Improving a minibinder against Immunity protein 26, one mutant at a time

The target is Immunity protein 26, a bacterial protein, and the sequence used here may be just one domain of it.

Target sequence: MAIRKEGAFIEILLPNGMFSYGRILAKASFAFYNIYSENKILDLEFIKNAEIIFINSVYKYAISKNRWIIIGIIELEPNLRVLPMEFIQDTFNYNQIELYDPNTGEIKQSQKSECLGLERAAVWEPEHIEDRIIDYFEGRLNVWYESLKIKD

Starting design, a 72-residue minibinder: MKSRESIRAILQKLAETGKPITFEAAQIALPPAGLSSRAEFLRVYKRLSKSGFDAETVEELIERIVDIVMSQ

Structure prediction before any mutation:
């Protein structure tokens, strides 16, 4: 069964043969864990207790086409039931910022100082997420994330 | 009047670059197809969020954007 379920853990076999793990959140969102392993991990509590390195929206075919494999489900802990805000930045005036709330769909006017630690509003291809994960653990800049940073 | 084919073609070309379709990218690419106001772009984002951005593929997201733009 390849249907998104909130709280499901996903196993990601990266292009370089390493494994990483994620969690299905609300809407189109996934959290990705600070785990990079040569071997599969079966212990969901171990995965659950790892830090999250980033949260992004990803196209559903990542699950429906079995690119990422659901390995189990635990009810989401309260702090993951609320999705982080995402920023929108005007092309012609970089100081014109809105925050998009994925929980409600609302957009509010904001400023650059409120964007620290936030992702740009975007939906990612799963292969670009995989490249981002590899780059993170290998200590490299990720071309997709760099293109999506807030502009000054 | 905006054209479905024109908007779809622009968004498809944008998707072919490999970069996500963002508010910024749409602001640059879509004015020739008849979208120019910031308020218009924000309304598109707000309406997309009602569906939860849970599109299967970028092509499905593009069709949702086209539908929303043509309905405004």
């Amino acid at each position: 069964m390849a249907i998104r379920k909130e709280g499901a853990f996903i196993e990601i076999l990266l292009p370089n043969g390493m494994f990483s793990y994620g969690r299905i959140l609300a809407k189109a969102s996934f959290a990705f864990y600070n785990i990079y392993s040569e071997n599969k991990i079966l212990d969901l509590e171990f995965i659950k207790n790892a830090e999250i390195i980033f949260i992004n929206s990803v196209y559903k075919y990542a699950i429906s086409k079995n690119r990422w494999i659901i390995i189990g489900i635990i009810e989401l802990e309260p702090n993951l039931r609320v999705l982080p805000m995402e920023f929108i930045q005007d092309t012609f005036n970089y100081n014109q910022i809105e925050l998009y709330d994925p929980n409600t769909g609302e957009i509010k006017q904001s400023q650059k100082s409120e964007c620290l630690g936030l992702e740009r509003a975007a939906v990612w291809e799963p292969e670009h997420i995989e490249d981002r994960i590899i780059d993170y653990f290998e200590g490299r800049l990720n071309v997709w994330y760099e293109s999506l940073k807030i502009k000054d | 009047m905006k054209s479905r084919e024109s908007i779809r073609a622009i968004l498809q070309k944008l998707a072919e670059t490999g970069k996500p379709i963002t508010f910024e990218a749409a602001q640059i690419a879509l004015p020739p197809a008849g979208l120019s106001s910031r308020a218009e772009f924000l309304r598109v984002y707000k309406r997309l969020s009602k569906s939860g951005f849970d599109a299967e593929t970028v092509e499905e997201l593009i069709e949702r954007i086209v539908d929303i733009v043509m309905s405004q």

The site spans the target's strands around I88 and Y100, loops around T91 and R120 to E125, and a loop running into a helix at Y59 to S64. All structures and binding changes here come from a model's predictions, and none has been observed in an experiment. Every substitution is in the binder, and each mutant is built on and compared with the best design so far, initially the starting design.

After F53D and V58P, the binder is predicted to bind much more loosely. Its loop residue F53 packs against target Y100 and V123, whereas D53 finds no steady partner. P58, in helix 4, still rests on target Y59. A carboxylate probably suits that nonpolar patch poorly, although this pair cannot separate the two effects.

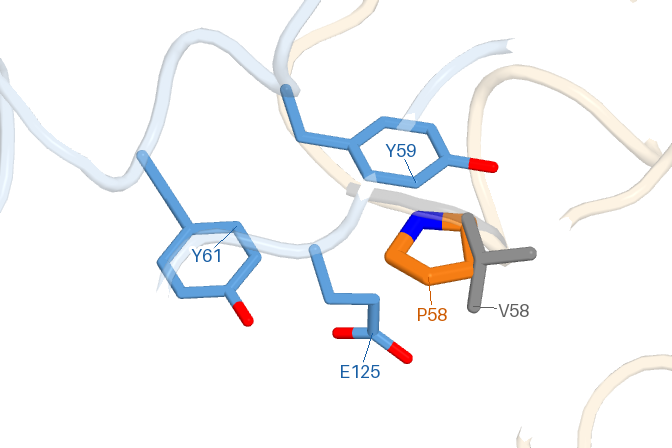
V58P near target Y59, Y61 and E125, with the old side chain gray, the new one orange and target residues blue. Only one of the repeated predictions is pictured each time, with dashes for its possible hydrogen bonds; the discussion ignores those that don't recur across predictions.

The binder bearing V58I is predicted to fall far short of the best design so far. Valine lies against target Y59, but with isoleucine the model cannot place the binder reliably. Space may be tight here, though there are no dependable contacts to confirm it.

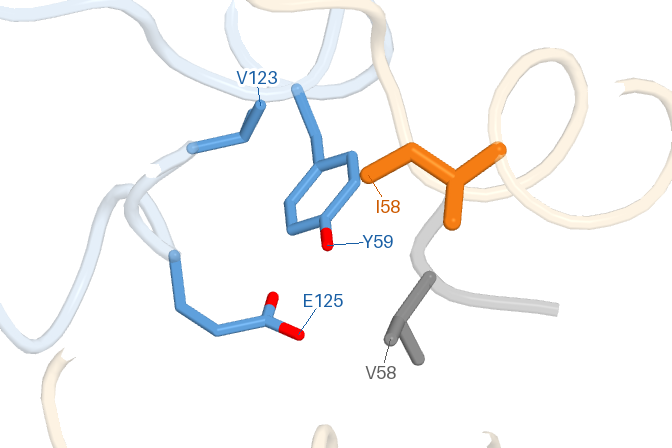
V58I laid onto the earlier design's pose, near target Y59, V123 and E125.

F23I with Q27M, set against the best design so far, is at a large disadvantage in predicted binding. In helix 2, I23 keeps the contact with target I88 and adds A121. Q27, however, hydrogen bonds to target D90 and T91 and lies against F92, and methionine loses all of this. The missing amide is the likelier cause.

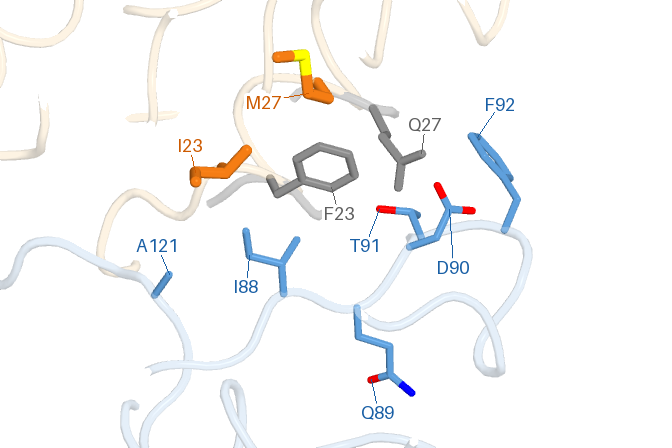
Q27M and F23I among target I88, D90, T91, F92 and A121.

After F53L, predicted binding is much weaker. Leucine stays hydrophobic but gives up the ring that meets target Y100 and V123. The mutant's position on the target is uncertain, so contacts cannot explain the loss.

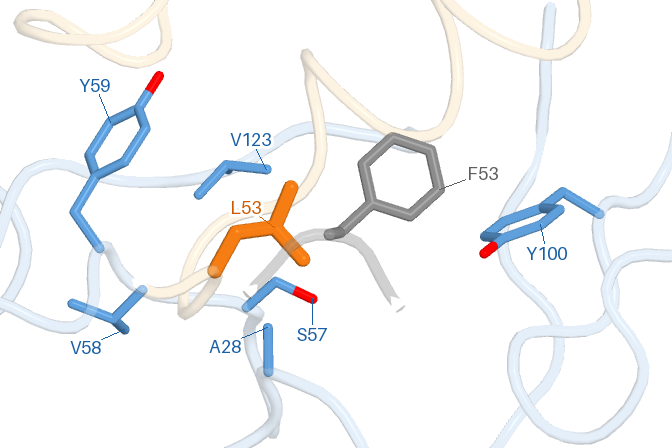
F53L laid onto the earlier design's pose, near target Y59, Y100 and V123.

The binder bearing K19R and F53N is expected to underperform the best design so far. Loop position 19 only grazes the target around W144 with either side chain. N53 keeps target V123 but loses Y100, suggesting that a small polar group covers this patch less well.

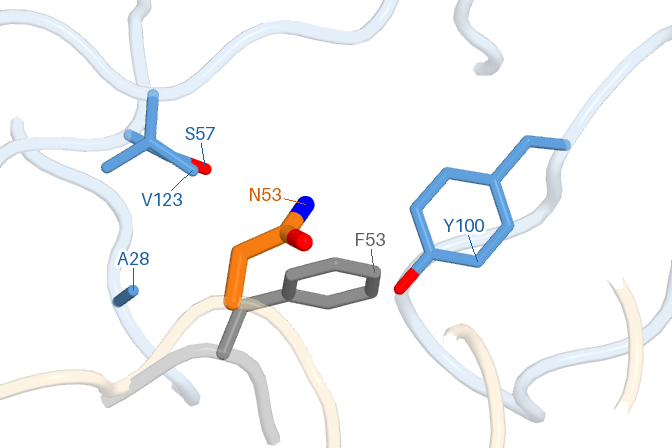
F53N near target A28, Y100 and V123.

F23Y with E56Y ties with the best design so far in predicted binding. Y23 keeps target I88 and adds Y100 and A121. In the loop, Y56 loses glutamate's hydrogen bond to target S64 and its packing on Y61, but preserves the backbone bond to Y61. Gains and losses may cancel, and neither substitution is kept.

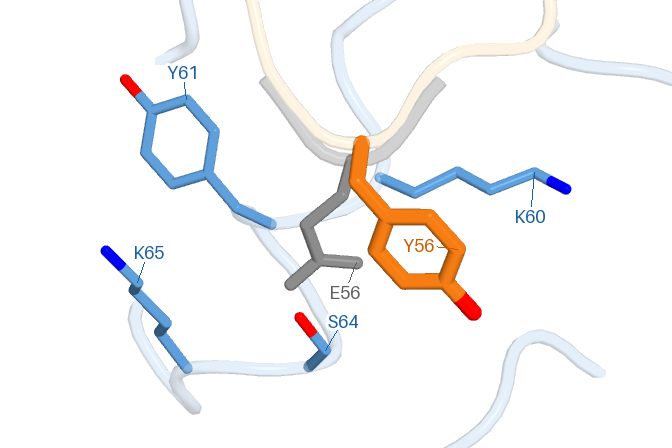
E56Y beside target K60, Y61 and S64.

After I21F and V58E, the binder is expected to bind more loosely. Loop position 21, previously without a steady contact, gains a backbone hydrogen bond to target V123. E58 still touches target Y59 but brings its negative charge close to target E125, and repulsion plausibly outweighs the gain.

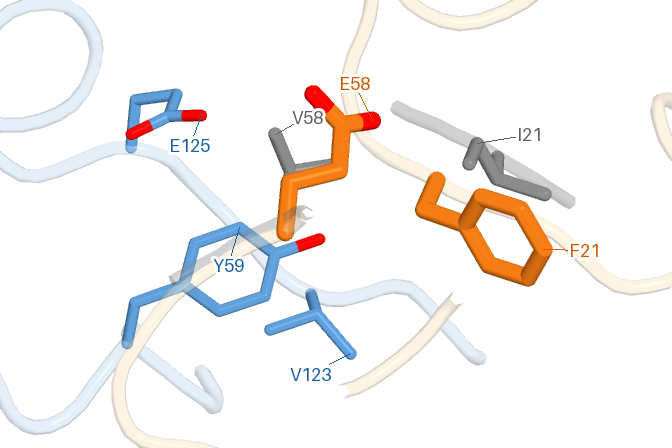
V58E and I21F near target Y59, V123 and E125.

The binder bearing T22V is predicted to do far worse than the best design so far. T22 sits just before helix 2, against target R120, and the mutant has no trustworthy docked structure. Valine has threonine's shape without its hydroxyl, a group that often caps the start of a helix, so the damage could be within the binder.

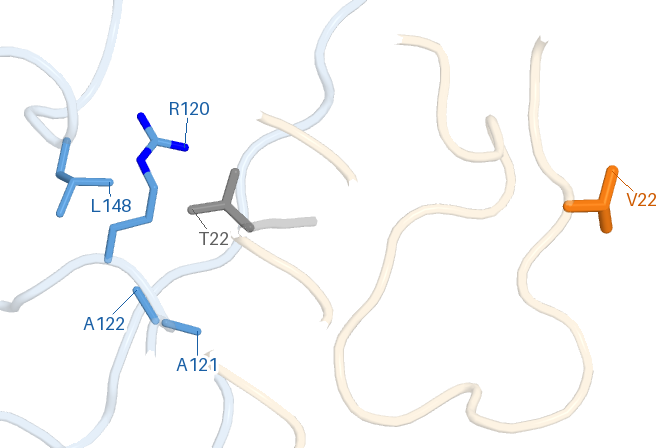
T22V laid onto the earlier design's pose, near target R120, A121 and A122.

For Y45R, predicted binding heavily favors the best design so far. From helix 3, Y45 lies on target I88 and I107, while the arginine mutant cannot be positioned with confidence. A charged side chain is probably a poor partner for those isoleucines.

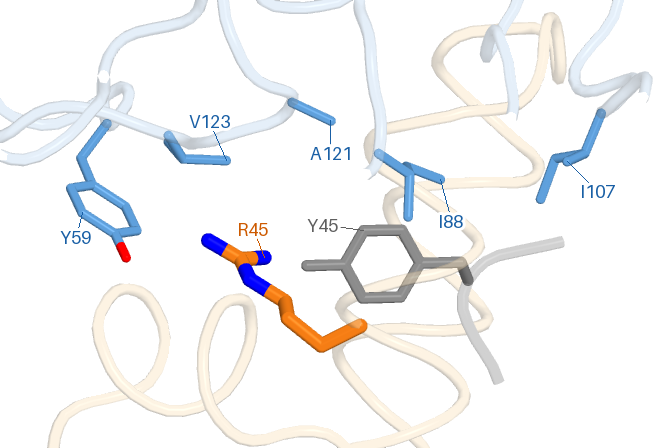
Y45R laid onto the earlier design's pose, near target I88, I107 and A121.

After V58P alone, the binder is predicted to bind more tightly. Proline keeps target Y59 and also touches E125. Elsewhere, binder P20 reaches target W124, I21 pairs its backbone with target V123, and F23 takes over target Y100 from F53, while some contact with target T91 is lost. Proline often fits the first turn of a helix and may steady this one. V58P is carried forward, and F53D now looks responsible for the first mutant's loss.

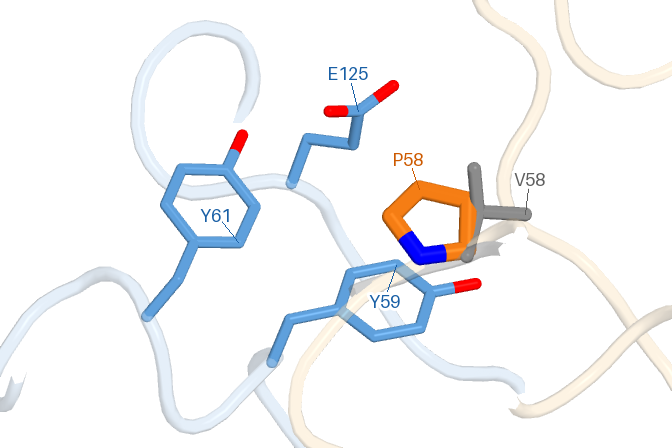
V58P beside target Y59, Y61 and E125.

The binder bearing D54E and E56L is expected to trail the best design so far by a wide margin. In the loop, D54 forms a salt bridge with target K60, and E56 hydrogen bonds to target Y61 and S64. The mutant yields no reliable complex. Lengthening one acid and removing the other may upset this polar patch, but their shares are unknown.

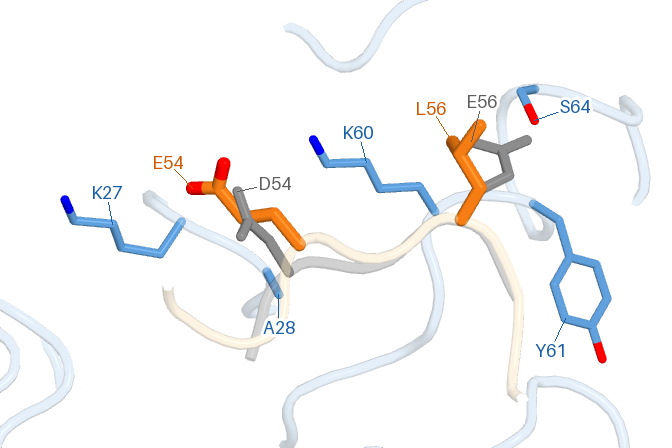
E56L and D54E near target K60, Y61 and S64.

P31L with F53L has the advantage over the best design so far in predicted binding. P31 has no steady contact, whereas L31 reaches target F92, and removing a proline may also make helix 2 more regular. Position 53 trades contacts with target A121 and A122 for Y100 and keeps V123. F53L did badly alone in the starting design, so its effect may depend on P58 or L31, or L31 may compensate for it. Both substitutions are carried forward.

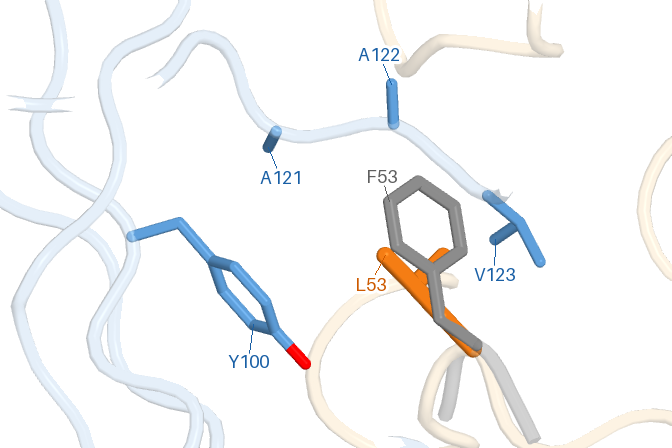
F53L among target Y100, A121, A122 and V123.

After F23Y and D54M, computed binding is weaker. Y23 holds target I88 and Y100 and exchanges A121 for I107. M54 lies against target K27 and A28 but cannot form the salt bridge to K60. Since F23Y was tolerated in an earlier pair, the lost charge is the stronger suspect.

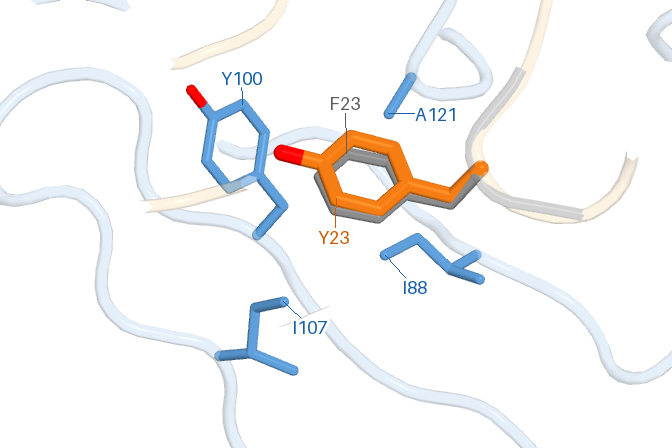
F23Y among target I88, Y100, I107 and A121.

The binder bearing T22S and Y45F is predicted to perform like the best design so far. S22 still touches target A122, and F45 still touches target I88. Unlike the earlier valine and arginine, these retain a hydroxyl at 22 and a ring at 45, which may be the features that matter. Neither is adopted.

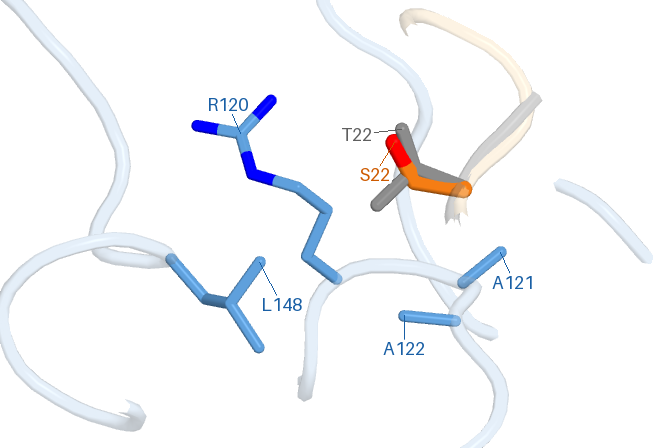
T22S near target R120, A121 and A122.

Q12K with T57D comes out level with the best design so far in predicted binding. Position 12, in helix 1, has no steady contact either way, and loop position 57 only brushes target Y59 and Y61 before and after. Such peripheral positions seem to have little influence, and the design stays unchanged.

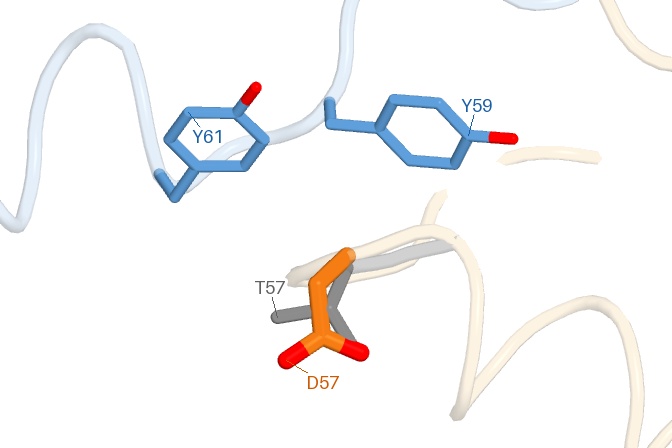
T57D next to target Y59 and Y61.

After A26V and T57D, the binder is expected to bind as before. Position 26, in helix 2, has no regular partner on the target with either side chain. D57 now packs against target Y61, but to no evident benefit, and the pair is set aside.

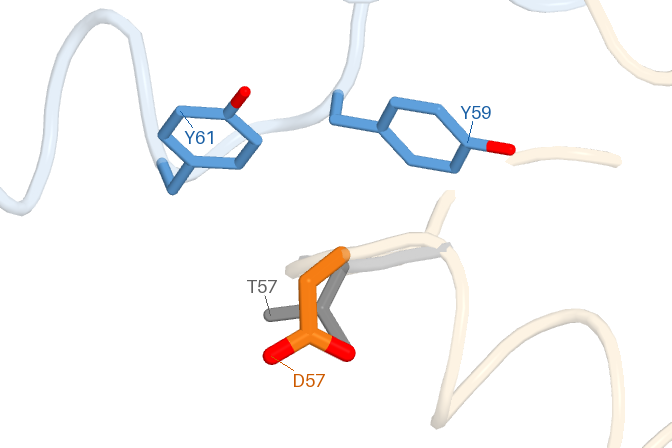
T57D with target Y59 and Y61.

The binder bearing I21N and G52M is expected to rank far below the best design so far. N21 touches target L148 but loses the backbone bond to V123, while loop position 52 goes from skimming target Y100 to skimming V123. Binder F23 also loses target Y100 and A121, and G18 its bond to target H128. Either substitution could have reshaped its loop and shifted the binder.

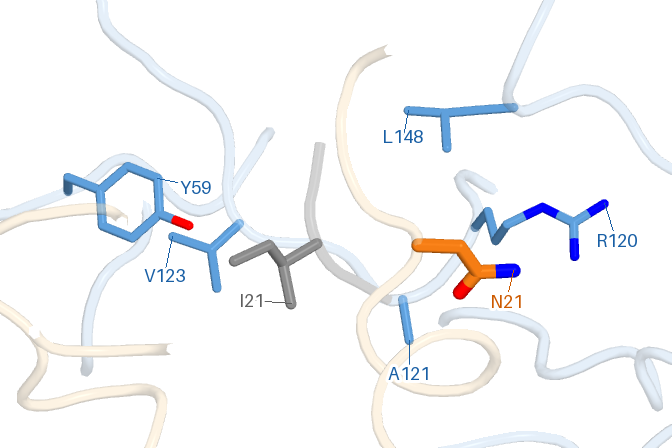
I21N near target R120, A121, V123 and L148.

For E24D with T57V, the best design so far has a large advantage in predicted binding. In helix 2, E24 packs on target I88 and Q89 and hydrogen bonds to the Q89 backbone. The shorter D24 loses these, though it keeps the salt bridge to target R120 and gains a backbone bond to T91. V57 packs on target Y61. Lost reach at 24 is a plausible cause, but valine also removes a possible cap for helix 4.

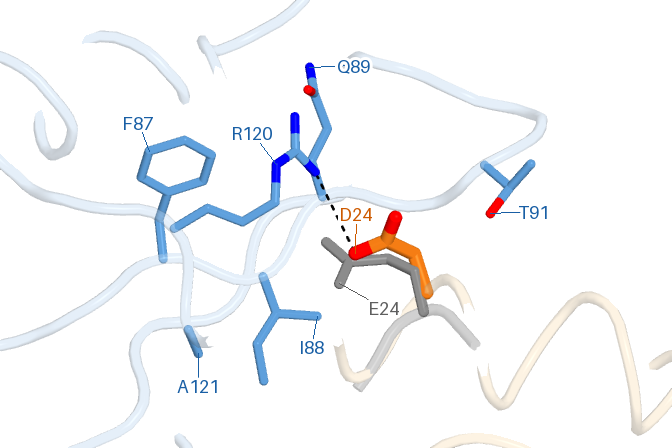
E24D among target I88, Q89, T91 and R120.

The best design overall carries P31L, F53L and V58P. It is predicted to bind better than the starting design, and its interface is modelled with confidence.

Final design: MKSRESIRAILQKLAETGKPITFEAAQIALLPAGLSSRAEFLRVYKRLSKSGLDAETPEELIERIVDIVMSQ

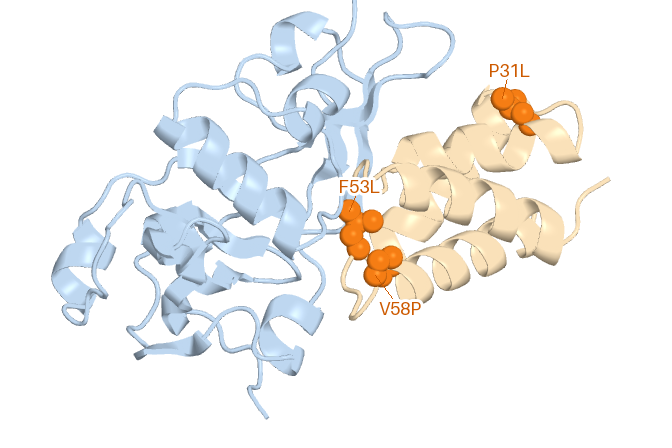
The final complex, with the target pale blue, the binder pale orange and side chains that differ from the start as orange spheres.

Against this target, the predictions favor a hydrophobic center: an aromatic ring at binder position 45 on target I88, F23 over target I88, Y100 and A121, and a nonpolar residue at 53 against target Y100 and V123. Leucine serves at 53 in the company of P58 and L31, the latter lying on target F92. At 58, beside target Y59, proline is preferred, and it is the only gain traced to a single substitution.

Around that center, the favored designs keep well-placed polar groups: Q27 for target D90 and T91, the full length of E24 for target Q89 and R120, D54 for target K60, and a small hydroxyl side chain at 22. Their backbone pairs with target V123 at position 21, and with target K60 and Y61 at 55 and 56. Binder R38, which forms a salt bridge with target E98, was never varied.

The predictions argue against charge on the hydrophobic patches, an acid near target E125, and seemingly mild swaps such as V58I and T22V. Much of the evidence comes from paired substitutions, and F53L shows that each is best judged in the design that will carry it.